# Designing a nanobody against a Dabb family protein

The binder covers a surface where β-strands meet helices on a Dabb family protein from Bacillaceae. This surface mixes aromatic and aliphatic side chains with histidines and charged groups.

Target sequence: MVEHLTFINFGNEEIEDKKVDLIDKIKAFNNHIPGVIDAQAGENFKEGFDFGISIRFKDKKSFEEYIPHPKHQEVASLLREMEMSDFTVVDFEF

Starting nanobody: QVQLVESGGALVQPGGSLRLSCAASGFTLSGNEMRWYRQAPGKEREWVAGMLYEYDVTSYEDSVKGRFTISRDDARNTVYLQMNSLKPEDTAVYYCNVLSRGNYWGQGTQVTVSS

Modelled complex:
């Protein structure tokens, strides 16, 4: 399995409606994207980055096929409209 | 073995331009997240620019927006930071960073903006 973790800071503009839409779209990935086992996203309730994304894939091939998928591209389009100030990513197999 | 080597740092007058390069070896930059940081004398290292490859998104620290541009050349396995309208407060050692397996850093390149 592959775990794909993305942590994001946003630029503190009025983006709350976009965050709700972003969360809903990401959480729907396992219904639309082959090989996605679970997909979660949400705001951090402690110190650190503002927002987290966790996507679990069956394997590395499923992760590679996810990148061009139309539902992933919808999320990419929404993120481009949002103002990010920082990010980090962790990918691992288990 | 992953290695990052920054270059292009120089002494430049205010209002000038520089392009920094970060050459990668031991891995392919394509598909990996890239960031630039800087550290001014007596200050902590601060984030400057990032490229979130997965989403094709670039982002910049507020004081450099509109002046700095991060880019990449996959054929040369190199990431760039184009710096325009340079100011004395941009004086720092600039580091590139890759989020591939273990969060790798380069040795840095010195940028000095002074009249």
């Amino acid at each position: 399995m592959v775990e794909h973790l993305t942590f994001i800071n946003f630029g503190n503009e009025e983006i709350e409606d976009k965050k709700v839409d972003l969360i809903d779209k990401i959480k729907a990935f396992n219904n639309h994207i082959p090989g996605v086992i679970d997909a979660q996203a949400g705001e951090n309730f402690k110190e650190g980055f503002d927002f987290g994304i966790s996507i679990r894939f069956k394997d590395k091939k499923s992760f590679e096929e996810y990148i061009p998928h139309p539902k992933h591209q919808e999320v990419a389009s929404l993120l481009r409209e949002m103002e990010m100030s920082d990010f980090t990513v962790v990918d691992f197999e288990f | 073995q992953v290695q990052l080597v920054e270059s292009g740092g120089a002494l430049v007058q205010p209002g000038g331009s520089l392009r920094l390069s970060c050459a990668a070896s031991g891995f392919t930059l394509s598909g990996n997240e890239m960031r630039w940081y800087r550290q001014a004398p007596g200050k902590e290292r601060e984030w400057v620019a990032g490229m979130l490859y997965e989403y094709d998104v670039t982002s910049y620290e507020d004081s450099v927006k509109g002046r700095f541009t991060i880019s990449r050349d996959d054929a040369r396995n190199t990431v760039y930071l184009q710096m325009n309208s340079l100011k004395p407060e941009d004086t720092a050692v600039y580091y590139c960073n890759v989020l591939s397996r273990g969060n790798y850093w380069g040795q840095g390149t010195q940028v000095t903006v002074s009249s």

Numbering runs sequentially along each chain, without an antibody scheme. Every structure and binding outcome here comes from computation, not experiment. Each candidate is built on and compared with the template, the best design so far.

## Candidate 1

What does R35F do in the binder's CDR1?

Prediction: It is expected to hurt badly. Arg35 only grazes the target's Phe87 and Thr88, yet with phenylalanine the binder has no reliable placement. Such faint contacts leave the loss unexplained. The template stays.

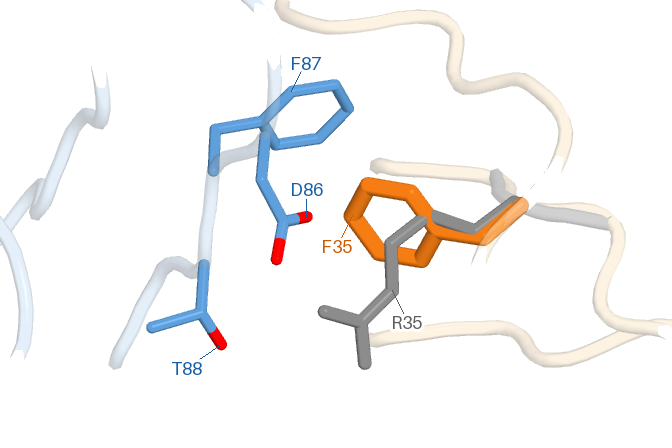
R35F overlaid on the template's pose near target Asp86, Phe87 and Thr88, with the old side chain gray, the new orange and target residues blue. Here and below, any dashes link polar atoms that lie close in one sampled model; some don't hold up in repeat predictions, and the text doesn't count them.

## Candidate 2

How does R35Q/Y55L/V57E fare across CDR1 and CDR2?

Prediction: The set is computed to be strongly unfavorable, and is dropped. Besides altering Arg35, it removes the binder's Tyr55 ring from target His72, Ala76 and Leu79, and puts a charge where Val57 meets target Arg80 and Met84. No dependable complex emerges, and the blame cannot be divided.

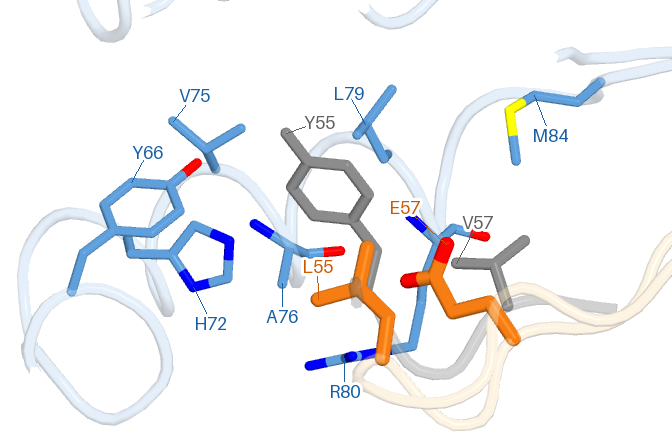
Y55L and V57E overlaid on the template's pose near target His72, Leu79, Arg80 and Met84.

## Candidate 3

What follows from G50M/S59Y in CDR2?

Prediction: The pair is expected to hurt greatly, so the template stands. Binder Gly50 brushes target Phe87, while Ser59 lightly touches Met84, Ser85 and Phe87. With both enlarged, the binding mode is uncertain, perhaps for lack of room.

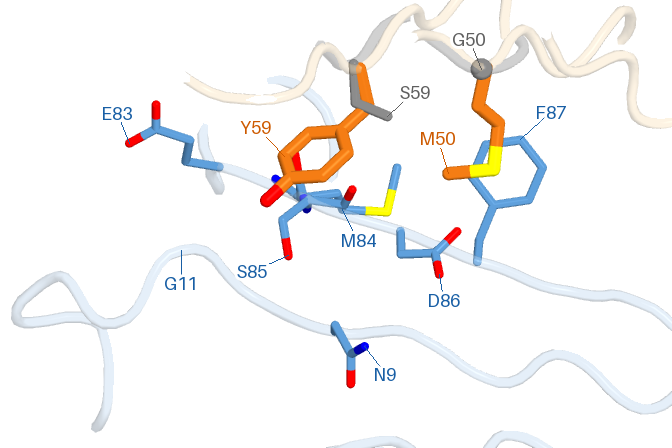
G50M/S59Y overlaid on the template's pose beside target Met84, Ser85 and Phe87.

## Candidate 4

What about E33N/Y55F/S100N, one change in each CDR?

Prediction: These are expected to help, and all three enter the template. Binder Glu33 lay against target Val89, whereas Asn33 rests on Phe87. Phe55 keeps the tyrosine's contacts, including a backbone hydrogen bond to target Arg80, and adds Val75. Position 100 has no stable contact either way. A less polar ring plausibly suits this greasy helical patch, but no change is tested alone.

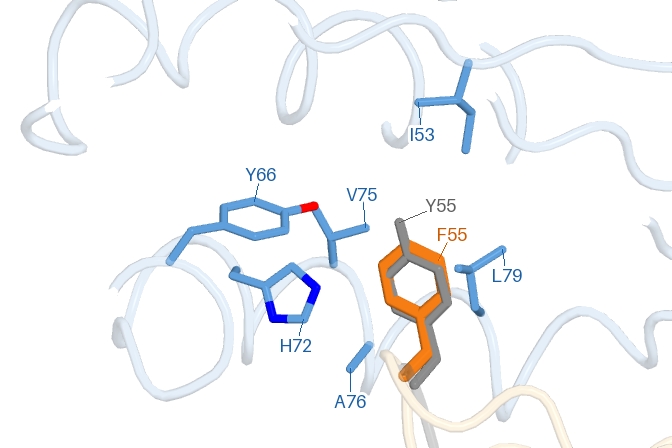
Y55F among target His72, Val75, Ala76 and Leu79.

## Candidate 5

How does E54N play out in CDR2?

Prediction: This change is computed to be highly unfavorable and is discarded. Binder Glu54 hydrogen-bonds to target His4, Tyr66 and His72 and lies against Ile67. Asparagine, shorter and neutral, probably cannot serve the same partners, and the complex cannot be modelled with confidence.

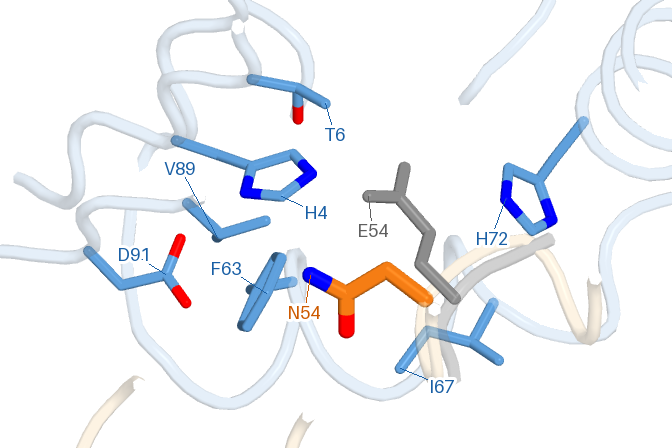
E54N near target His4, Ile67 and His72.

## Candidate 6

And E54T, at the same position?

Prediction: It too is expected to hurt severely, leaving no trustworthy placement. Threonine can hydrogen-bond, so polarity alone seems insufficient among the target's His4, Tyr66 and His72. Glutamate's reach, charge or both likely matter, and the template keeps it.

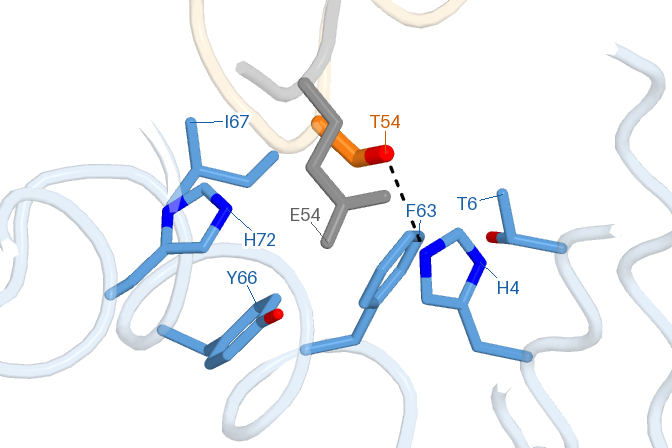
E54T near target His4, Tyr66 and His72.

## Candidate 7

What happens with G50S in CDR2?

Prediction: The result is computed to be unfavorable, and glycine stays. Ser50 presses on target Phe87, and binder Val57 picks up Leu79. However, binder Arg35 loses Phe87, Trp47 loses Asp86, and Ser59 loses its hydrogen bond to the Ser85 backbone. Even a small side chain here may nudge its neighbors off the target strand.

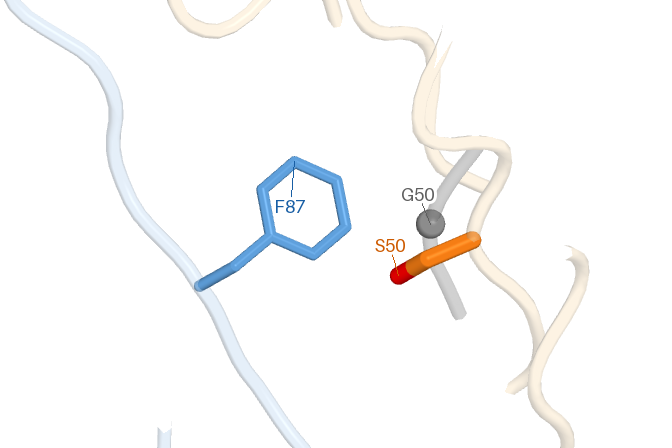
G50S beside target Phe87.

## Candidate 8

Where does S59K take the design?

Prediction: It is expected to hurt considerably and is not kept. Binder Ser59 nestles against target Met84 and Ser85, hydrogen-bonding to the latter's backbone. Lysine yields no convincing complex, suggesting that a long, charged side chain fits poorly so near the strand.

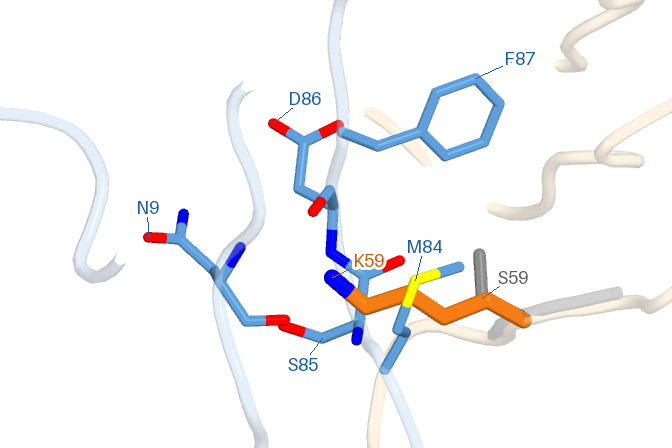
S59K overlaid on the template's pose near target Met84, Ser85, Asp86 and Phe87.

## Candidate 9

What is the effect of Y53W in CDR2?

Prediction: Tryptophan is computed to be favorable and joins the template. Binder Tyr53 has no consistent partner, but Trp53 reaches Ile67 on a target helix. The larger ring system probably buries nonpolar surface that tyrosine leaves exposed.

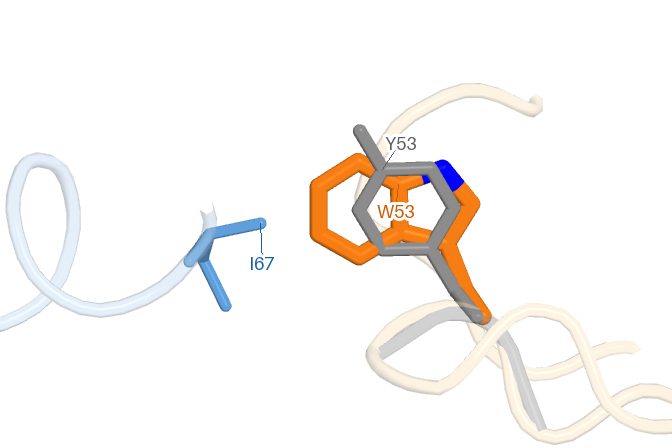
Y53W beside target Ile67.

## Candidate 10

How does the binder respond to V57A in CDR2?

Prediction: The change is expected to help, and is carried forward. Val57 touches target Leu79, Arg80 and Met84, while Ala57 keeps only Arg80. Elsewhere, binder Ser59 gains Phe87 and Asn100 hydrogen-bonds to the Val89 backbone, although Arg35 gives up its packing and hydrogen bond with Phe87. The smaller residue may let the binder settle differently along the strand.

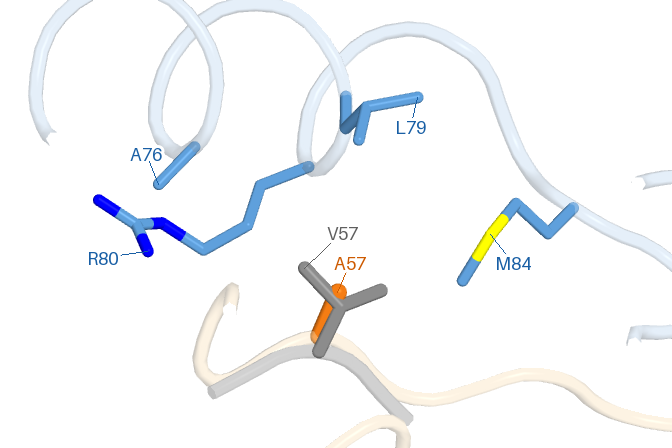
V57A near target Leu79, Arg80 and Met84.

## Candidate 11

What comes of N33F/L99T, in CDR1 and CDR3?

Prediction: Together they are computed to be very unfavorable, and neither is retained. Binder Asn33 rests on target Phe87, and Leu99 covers Thr88 and Val89. The candidate's placement is unresolved. Crowding at 33 or lost hydrophobic cover at 99 could each be responsible.

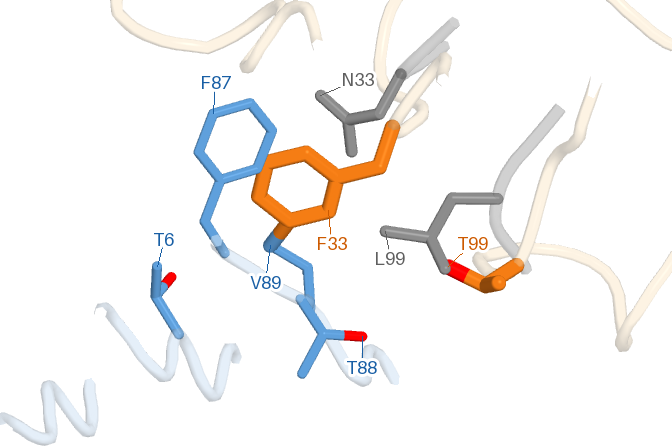
N33F/L99T near target Phe87, Thr88 and Val89.

## Candidate 12

How about G31Y/S59A, in CDR1 and CDR2?

Prediction: This pair is expected to help and becomes part of the template. Binder Gly31 has no lasting contact, whereas Tyr31 lies on the target's helical Phe63 and Glu64. Ala59 keeps serine's contacts with target Met84, Ser85 and Phe87 and adds Asp86. Either the added aromatic surface or the close-fitting methyl group could explain the gain.

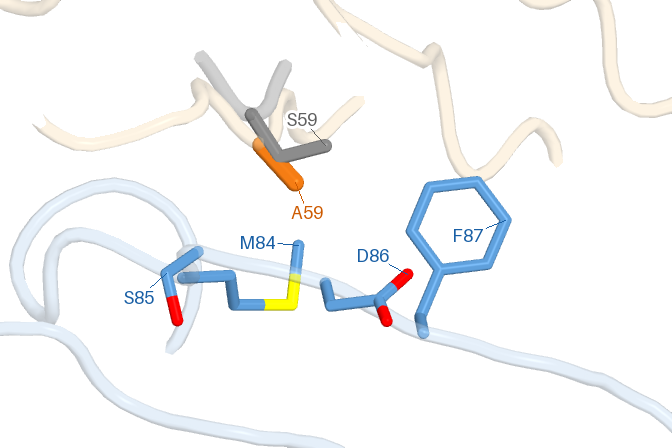
S59A against target Met84, Ser85, Asp86 and Phe87.

## Candidate 13

What does N103G do in CDR3?

Prediction: It is computed to be roughly neutral, so the template is unchanged. Neither residue holds a contact with the target. Binder Arg35 gains a salt bridge to target Asp86 while Trp47 loses Phe87, shifts that may offset each other.

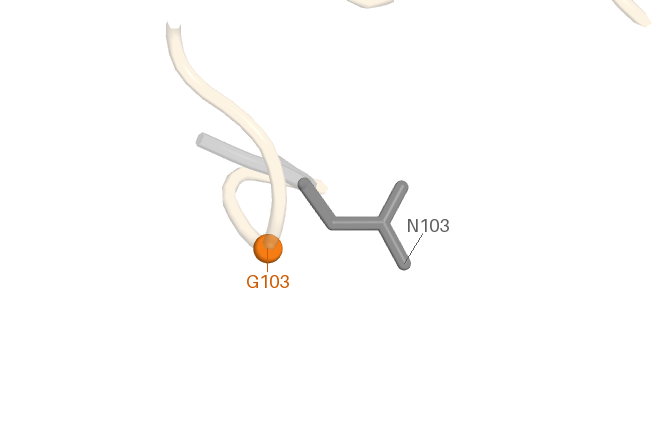
N103G, with no target residue close enough to be drawn.

## Candidate 14

What results from Y31W/L52Y, in CDR1 and CDR2?

Prediction: The combination is expected to hurt substantially and is set aside. Binder Trp31 keeps target Glu64 but trades Phe63 for Ile67. Tyr52 touches target Met84 and Phe87 just as leucine does, and binder Ala59 loses Asp86. Added bulk may strain the fit, but these modest shifts do not explain so large a loss.

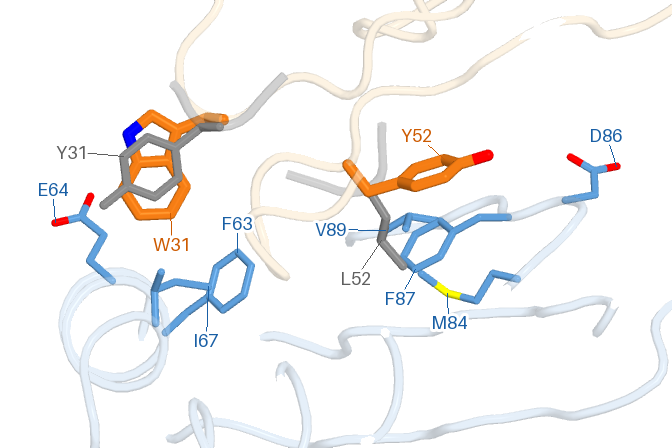
Y31W/L52Y near target Phe63, Glu64, Ile67, Met84 and Phe87.

## Candidate 15

How does G50L/E54G fare in CDR2?

Prediction: It is computed to be strongly unfavorable, with no well-defined complex, and the template holds. The binder gains bulk beside target Phe87 and loses the carboxylate that hydrogen-bonds to His4 and Tyr66. Both positions have resisted single changes, so either could contribute.

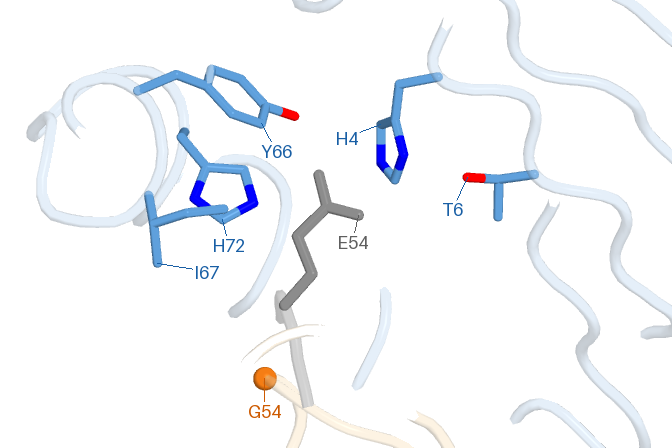
E54G near target His4, Tyr66 and Ile67.

## Candidate 16

What happens with F55P in CDR2?

Prediction: Proline is expected to hurt sharply, and phenylalanine stays. Binder Phe55 spans target His72, Val75, Ala76 and Leu79, and its backbone hydrogen-bonds to Arg80. Proline removes the aromatic ring and constrains the loop, which may explain why no credible placement remains.

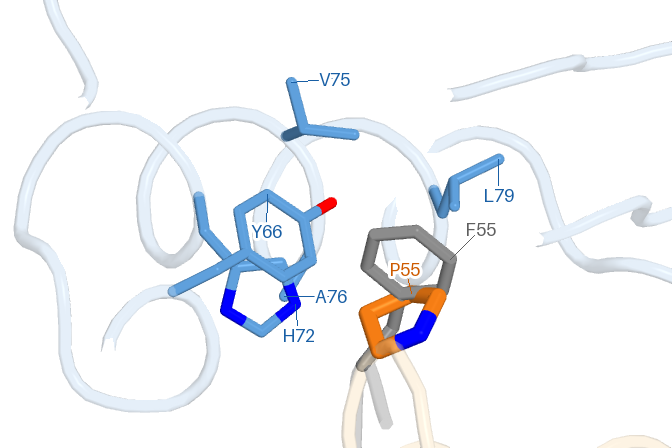
F55P near target His72, Val75, Ala76 and Leu79.

## The best design

Candidate 12 is the best overall, carrying G31Y/E33N/Y53W/Y55F/V57A/S59A/S100N. It is predicted to bind far better than the start, through a confidently modelled interface.

Final sequence: QVQLVESGGALVQPGGSLRLSCAASGFTLSYNNMRWYRQAPGKEREWVAGMLWEFDATAYEDSVKGRFTISRDDARNTVYLQMNSLKPEDTAVYYCNVLNRGNYWGQGTQVTVSS

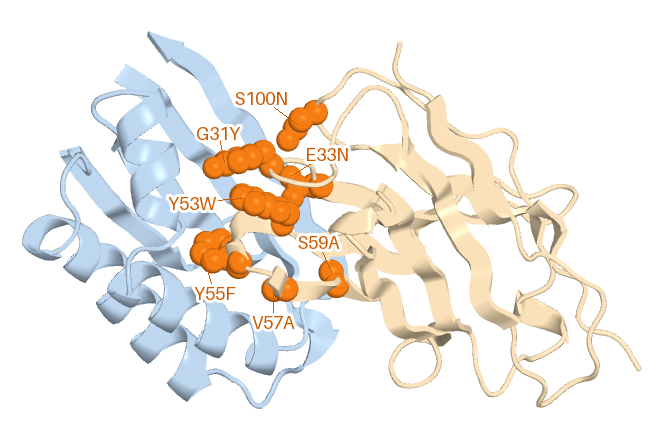
The whole final complex, with the target pale blue, the binder pale orange and side chains that differ from the start as orange spheres.

## What this target wants

The predictions favor a binder led by CDR2, with glutamate at 54 to hydrogen-bond to target His4 and Tyr66. Around it, aromatic side chains cover the helices: binder Phe55 on the patch from His72 to Leu79, Trp53 on Ile67, and Tyr31 on Phe63 and Glu64. Of these rings, only Trp53 is introduced on its own.

Along the target's stretch from Met84 to Phe87, the predictions favor a close fit, with binder Gly50, Leu52, Asn33 and a small residue such as alanine at 59. The framework contributes too, as Trp47 and the Tyr60 backbone hydrogen-bond to the backbones of target Ser85 and Met84, respectively. Nearby, binder position 57 does better with alanine than valine.

The computed outcomes argue against replacing binder Glu54, adding a side chain at 50, or placing lysine at 59, proline at 55 or phenylalanine at 35. Larger rings at 31, 33 and 52 and threonine at 99 are also suspect, though each appears only alongside another change.